Engineer: This site on bacteriohemerythrin mixes greasy side chains and tyrosines with acidic residues, so a binder has to cover nonpolar surface while accommodating the polar groups within it.

The target sequence is: MLKHNLYIIWKSDNELGIPVVDEQHRAIISVINTLHYFTIHNMGKEVLESILITLKEYTKYHFMLEENVMEMEGYPDFDHHQKLHNQLAIKMKQISSKIKIEHDPGELLKFLRDWWLNHICVEDRKYAEFINNKTGGV

The starting minibinder, 63 residues long, is: MSKKQKKFKKRLLAILRSNRRKFQRKLDRAKAKNKSGRPSKRERELRFLLADYKRQIDAVEAQ

Structure prediction before any mutation:
Amino acid sequence: MLKHNLYIIWKSDNELGIPVVDEQHRAIISVINTLHYFTIHNMGKEVLESILITLKEYTKYHFMLEENVMEMEGYPDFDHHQKLHNQLAIKMKQISSKIKIEHDPGELLKFLRDWWLNHICVEDRKYAEFINNKTGGV
Amino acid sequence: MSKKQKKFKKRLLAILRSNRRKFQRKLDRAKAKNKSGRPSKRERELRFLLADYKRQIDAVEAQ
């Protein structure tokens, strides 16, 4: 039932081949889909704010793992990748302080979908390919 | 599993275990500051993340 109403449909070709990272990516997508569901069903501002805080905290948790892995494996473009993470963290803080996006939840959802899909499919794939070439696959 | 894959698995487990310890310390500090007698929202979030680390460590060990 809920699957064919999902805002973001996760596909196997979105997976990077690092299972712990792939699981965390699926969790992030699930939180965004939950935010979308509660937005279109008008479940109340307090609930939406709680989901956004959850997304912000899980994002910090997830970026810590990715950056530890990139650093440990010697990923050459780590500094650029970390800059992208920092830029999203700043944006999430602005969203959590609530002002300009609160009045257009569709714009917020589109931003989150576009950012996360691009980041996973383009930027995360670069470090995952580096690791896979180094290890022969994980 | 190749030698390089085994090395990556071992290093990944070290990362996960180290981060789990960091989050356990965060939970311990949150508990020490909370005087309400009920878990705070921060404590509940940290418990969720710690359970997630345990599940991930178990999954990697089983590979």
């Amino acid at each position: 039932m809920l699957k064919h109403n999902l805002y973001i449909i996760w596909k196997s070709d979105n997976e990077l081949g690092i299972p712990v990272v792939d699981e965390q990516h699926r969790a992030i997508i699930s939180v965004i889909n939950t935010l979308h569901y509660f937005t279109i069903h008008n479940m109340g501002k307090e609930v939406l704010e709680s989901i956004l805080i959850t997304l912000k905290e899980y994002t910090k948790y997830h970026f810590m793992l990715e950056e530890n892995v990139m650093e440990m494996e010697g990923y050459p473009d780590f500094d650029h990748h970390q800059k992208l993470h920092n830029q999203l963290a700043i944006k999430m803080k602005q969203i959590s302080s609530k002002i300009k996006i609160e009045h257009d939840p569709g714009e917020l959802l589109k931003f989150l979908r576009d950012w996360w899909l691009n980041h996973i499919c383009v930027e995360d794939r670069k470090y995952a390919e580096f690791i896979n070439n180094k290890t022969g696959g994980v | 599993m190749s030698k390089k894959q085994k090395k990556f698995k071992k290093r990944l487990l070290a990362i996960l275990r180290s981060n789990r310890r960091k989050f356990q310390r965060k939970l311990d500090r949150a508990k020490a500051k909370n005087k309400s007698g009920r878990p705070s929202k921060r404590e509940r979030e940290l418990r969720f993340l710690l359970a997630d680390y345990k599940r991930q460590i178990d999954a990697v060990e089983a590979q």

Analyst: All the structures and binding changes here are computed, not observed in an experiment. Two binder helices meet the site. The first runs from the target's C-terminal tail past Met72 to Met64, and the second lies across Tyr58 and Tyr61. Each design is compared with the parent sequence, the best one so far.

Engineer: What happens to binding if we introduce N19F?

Analyst: Predicted binding decreases sharply. Asn19, on the binder's first helix, rests against target Met64 and hydrogen-bonds to Asn68. Phenylalanine cannot make that bond and may be too bulky, but the variant has no reliable pose to check this against.

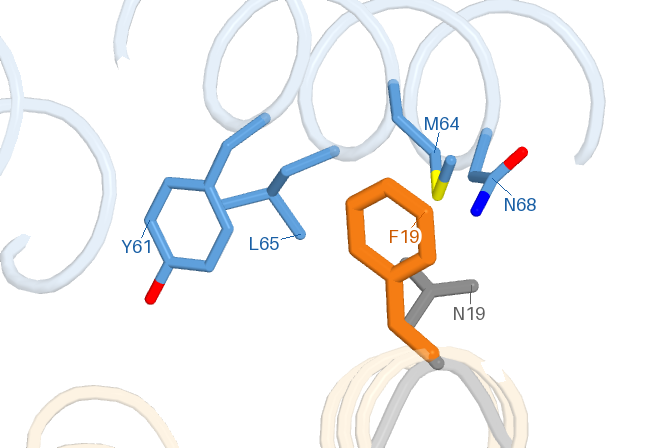
N19F, laid onto the earlier design's pose, near target Tyr61, Met64, Leu65 and Asn68; in close-ups the old side chain is gray, the new one orange and target residues blue. Here and below, any dashes link polar atoms that lie close in one sampled model; only those that persist from model to model count as bonds in the text.

Engineer: Is Q5E bad news for binding?

Analyst: Yes, very bad news in the prediction. Binder Gln5 lies against target Gly137 and hydrogen-bonds to its backbone. With glutamate, the binder cannot be placed with confidence. The shape is similar, so the cause may be the added charge or the loss of the amide's hydrogen-bond donor.

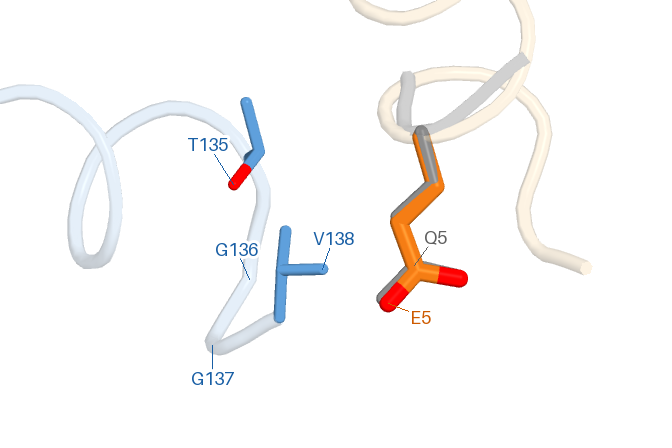
Q5E beside target Thr135, Gly136, Gly137 and Val138.

Engineer: Where does a design with both N19Q and Y53V stand relative to the parent sequence?

Analyst: Ahead in predicted binding, so both edits carry forward. Gln19 gives up asparagine's contacts with target Met64 and Asn68 and reaches Tyr61. On the second helix, the smaller Val53 touches Tyr61, as the tyrosine did. The pair may fit around that ring better, but neither edit can be credited alone.

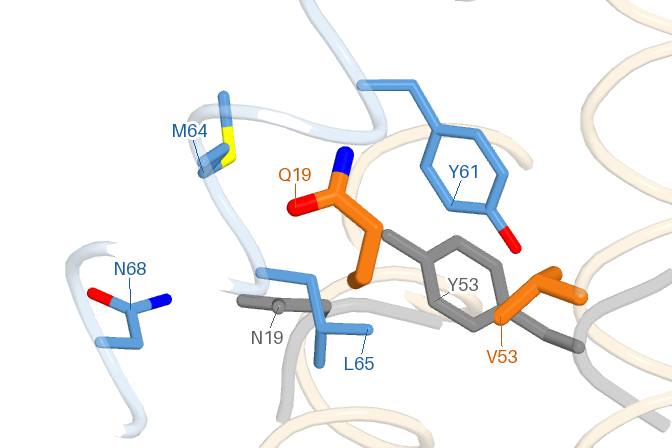
N19Q and Y53V with target Tyr61, Met64, Leu65 and Asn68.

Engineer: Do R11V and L16V together make this a better binder?

Analyst: No, a much worse one, as modelled. Binder Arg11 forms a salt bridge with target Glu73 and hydrogen-bonds to the Met72 backbone; valine keeps only a nonpolar contact with Met72. Leu16 sits against target Val20, while the shorter Val16 merely grazes Val20 and Leu65. Either loss could matter.

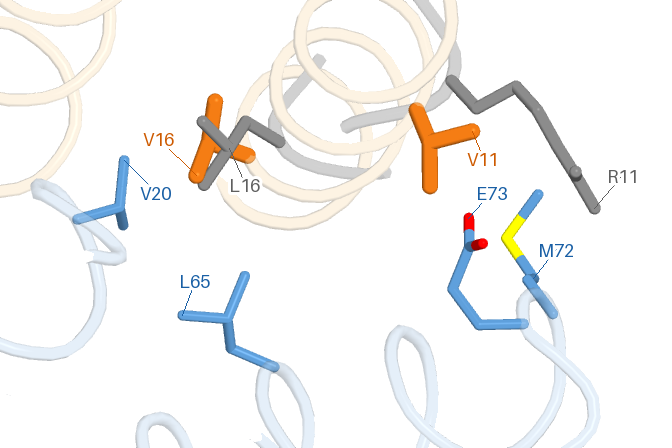
R11V and L16V with target Val20, Leu65, Met72 and Glu73.

Engineer: Say we put in D52E. Gain, loss, or no real change?

Analyst: A predicted gain, and it joins the parent sequence. Asp52, on the second helix, hydrogen-bonds to target Tyr58 and Tyr61. Glu52 keeps only Tyr58 and comes near the like-charged Glu23, but binder Gln56 now hydrogen-bonds to both tyrosines and to target Gln24. The longer side chain may let its neighbor build a better polar network.

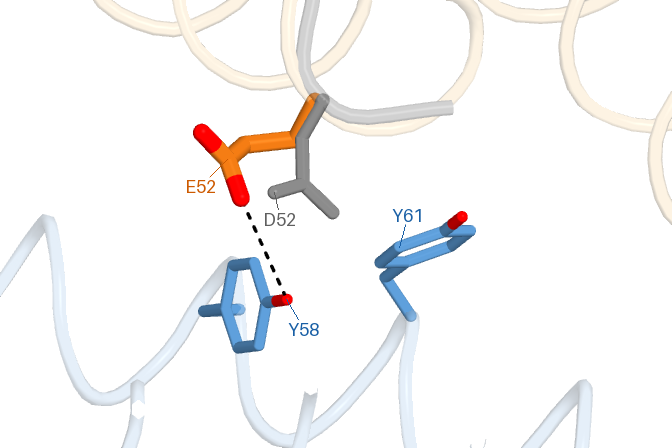
D52E beside target Tyr58 and Tyr61.

Engineer: Does F8L represent an improvement?

Analyst: No, a large regression in computed binding. Binder Phe8 nestles among target Val69, Met72, Glu73, Ile131 and Val138. Leucine finds no stable contact, the binder shifts, and Gln5 and Arg11 lose their hydrogen bonds to the target backbone. The broad ring probably anchors this end of the helix.

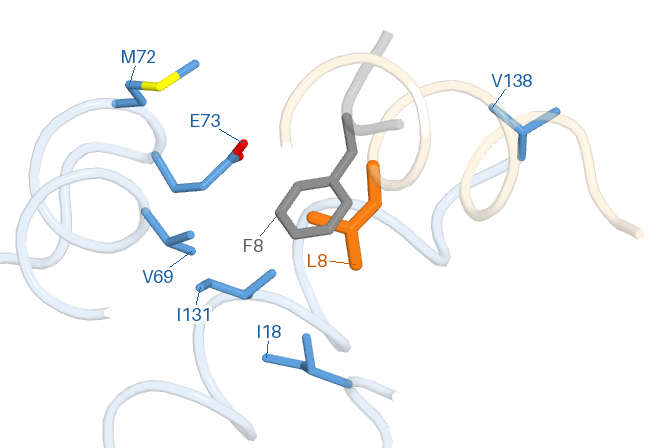
F8L with target Ile18, Val69, Met72, Glu73, Ile131 and Val138.

Engineer: What does E52K do to binding?

Analyst: It is predicted to fall steeply. Lys52 still leans on target Tyr58 but loses glutamate's hydrogen bond to it. Removing the like-charge pairing with target Glu23 does not compensate. An acid may simply be the better partner for the tyrosine hydroxyl.

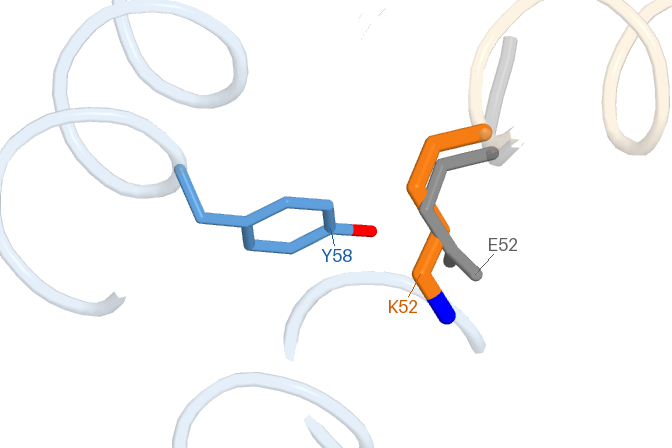
E52K beside target Tyr58.

Engineer: Would L49N hurt?

Analyst: Yes, badly, according to the prediction. Binder Leu49, on the second helix, lies against target Glu57 and Tyr58, and the asparagine variant yields no trustworthy pose. A small polar amide is presumably a poor cover for the ring and the carbon portion of the glutamate.

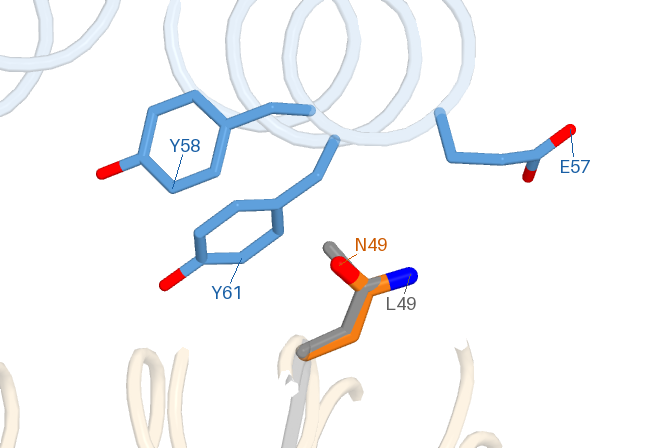
L49N, laid onto the earlier design's pose, with target Glu57, Tyr58 and Tyr61.

Engineer: How does L16N compare with the parent sequence?

Analyst: It falls behind in modelled binding. Binder Leu16 contacts target Leu65 in the current parent sequence. Asn16 instead hydrogen-bonds to Tyr61, and the binder moves, gaining a salt bridge from its Lys4 to target Glu73 but losing Gln5's hold on Gly137. The new polar contacts apparently cannot replace the original fit.

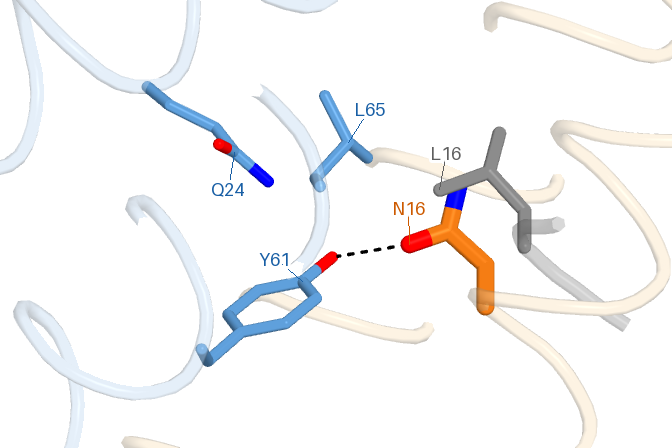
L16N with target Gln24, Tyr61 and Leu65.

Engineer: Does I15T give us a better binder?

Analyst: No, the prediction is for a far weaker one. Binder Ile15 fits against target Leu65, Asn68, Val69 and Met72, whereas threonine only brushes Asn68 and Met72. The pose moves, and binder Phe8 loses target Ile131. Threonine keeps the branching but is probably too small and polar for this patch.

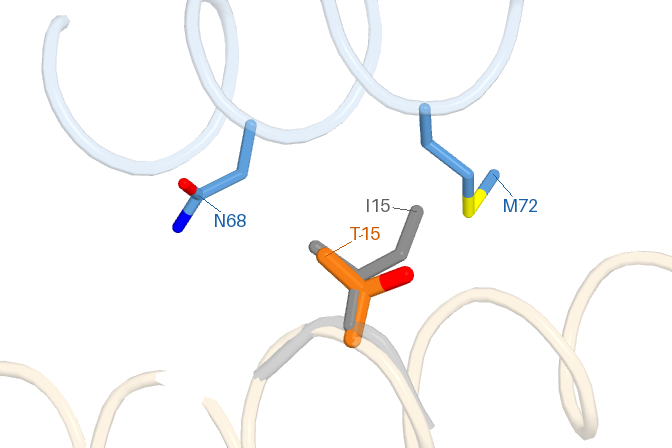
I15T near target Asn68 and Met72, with the old binder laid onto the new pose.

Engineer: Suppose we combine Q19W and F48L. Gain, loss, or neither?

Analyst: A heavy predicted loss. In the parent sequence, Gln19 touches target Tyr61 and Met64, and Phe48 covers target Thr54 and Tyr58. The variant has no dependable pose. Tryptophan may crowd the interface, as suspected for N19F, or leucine may cover too little; this design cannot separate the two.

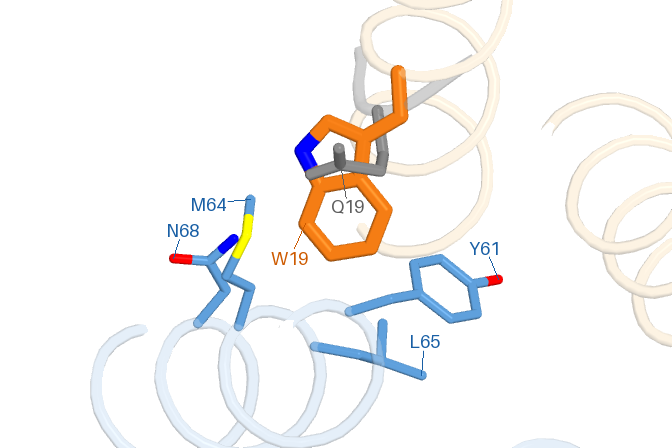
Q19W with target Tyr61, Met64, Leu65 and Asn68.

Engineer: Is Q56D an improvement?

Analyst: Yes, computed binding improves, and the edit is kept. Binder Gln56 touches target Val20 and Glu23 and hydrogen-bonds to Gln24, Tyr58 and Tyr61. Asp56 retains Val20 and the bonds to Gln24 and Tyr61. Binder Val60 now reaches Val20, and Glu52 is no longer close to target Glu23. The shorter side chain may allow a better fit despite making fewer contacts itself.

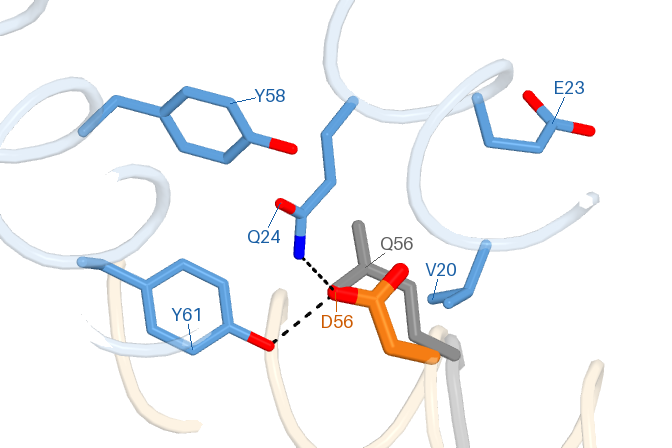
Q56D with target Val20, Glu23, Gln24, Tyr58 and Tyr61.

Engineer: What happens to binding with E52Q?

Analyst: It is expected to decrease. Binder Glu52 now simply rests on target Tyr58, and Gln52 does the same, so the contacts do not explain the drop. Together with E52K, it suggests that negative charge is useful here, while D52E suggests that length matters too.

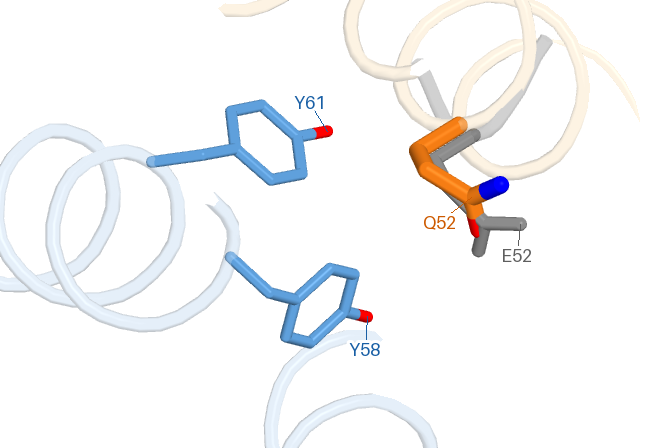
E52Q beside target Tyr58 and Tyr61.

Engineer: Is Q19K bad for binding?

Analyst: Yes, the model predicts weaker binding. Lys19 keeps glutamine's contact with target Met64 but loses Tyr61. Considering the aromatic variants as well, this binder position seems to suit a neutral side chain of modest size.

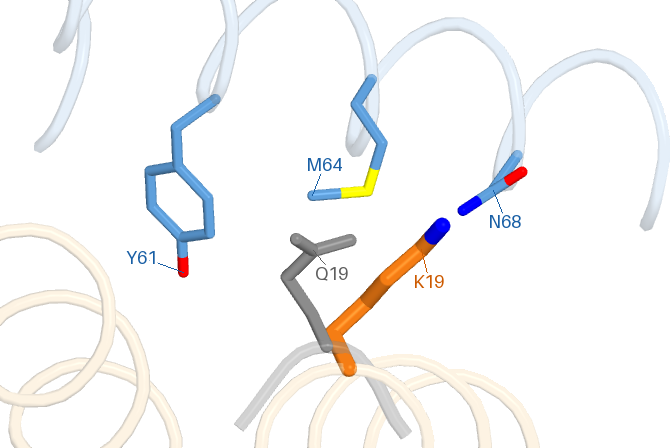
Q19K with target Tyr61, Met64 and Asn68.

Engineer: Where does R11P stand against the parent sequence?

Analyst: Far behind in predicted binding. Proline still touches target Met72 but lacks arginine's bond to that backbone and its salt bridge with Glu73, the same losses seen with valine. It may also distort the first helix, which would fit binder Gln5 losing its hydrogen bond to target Gly137.

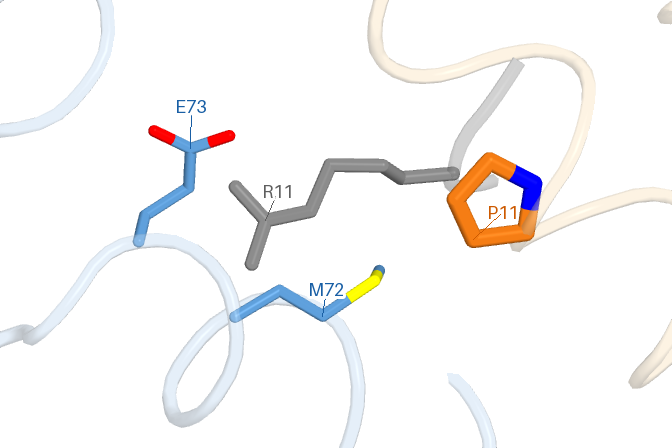
R11P beside target Met72 and Glu73.

Engineer: Does Q5H make the binder better?

Analyst: No, it is predicted to be worse. Binder His5 preserves glutamine's hydrogen bond to the target Gly137 backbone and adds contact with Val138, so the contacts leave the decline unexplained. The setback is milder than with glutamate, perhaps because histidine can still donate a hydrogen bond.

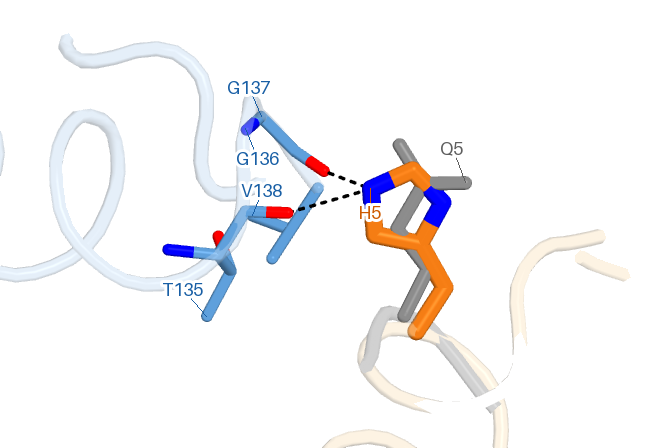
Q5H beside target Thr135, Gly136, Gly137 and Val138.

Engineer: Say we make E45N. Gain, loss, or no real change?

Analyst: No real change in predicted binding, so the parent sequence stays. Binder Glu45 sits against the like-charged target Glu57, while Asn45 only skims target Ile53. That removes a possible repulsion, but the salt bridge from binder Arg42 to Glu57 also goes, and the effects may cancel.

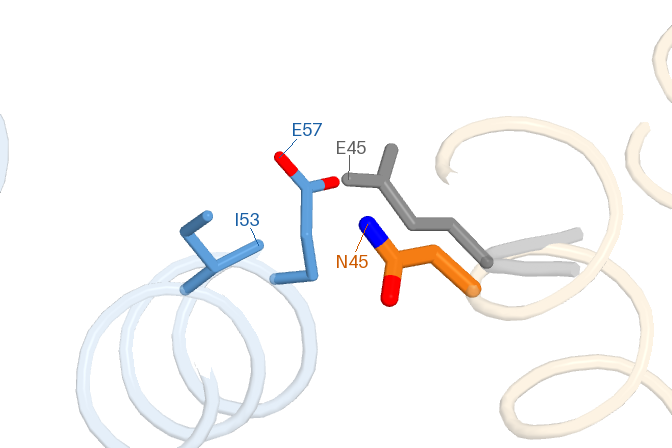
E45N with target Ile53 and Glu57.

Engineer: Which design is best overall?

Analyst: The one carrying N19Q, D52E, Y53V and Q56D. It is predicted to bind far better than the start, and its interface is modelled with confidence.

Its sequence is: MSKKQKKFKKRLLAILRSQRRKFQRKLDRAKAKNKSGRPSKRERELRFLLAEVKRDIDAVEAQ

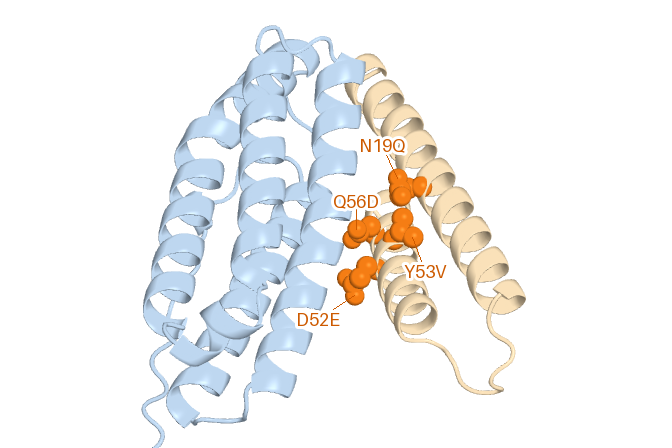
The final complex, with the target pale blue, the binder pale orange and the side chains that differ from the start as orange spheres.

Engineer: So what does this target want from a binder?

Analyst: On the first helix, the predictions favor an aromatic Phe8 and the nonpolar Ile15 and Leu16 along the target's patch of Leu65, Val69, Met72 and Ile131. Beside them, they favor Gln5 for the Gly137 backbone, Arg11 for Met72 and Glu73, and a neutral amide at binder position 19.

On the second helix, they favor nonpolar Leu49 by target Glu57, the long acid Glu52 on Tyr58, and the short acid Asp56 bonding to Gln24 and Tyr61. Phe48 and Val53 also cover the tyrosines, though neither position is changed alone, and position 45 tolerates asparagine.

The predictions argue against smaller or polar replacements for the nonpolar anchors, aromatic bulk or lysine at 19, an acid at 5, proline at 11, and removing or reversing the charge at 52. They also show that an extra contact need not help, so each edit should be judged by how the whole interface responds.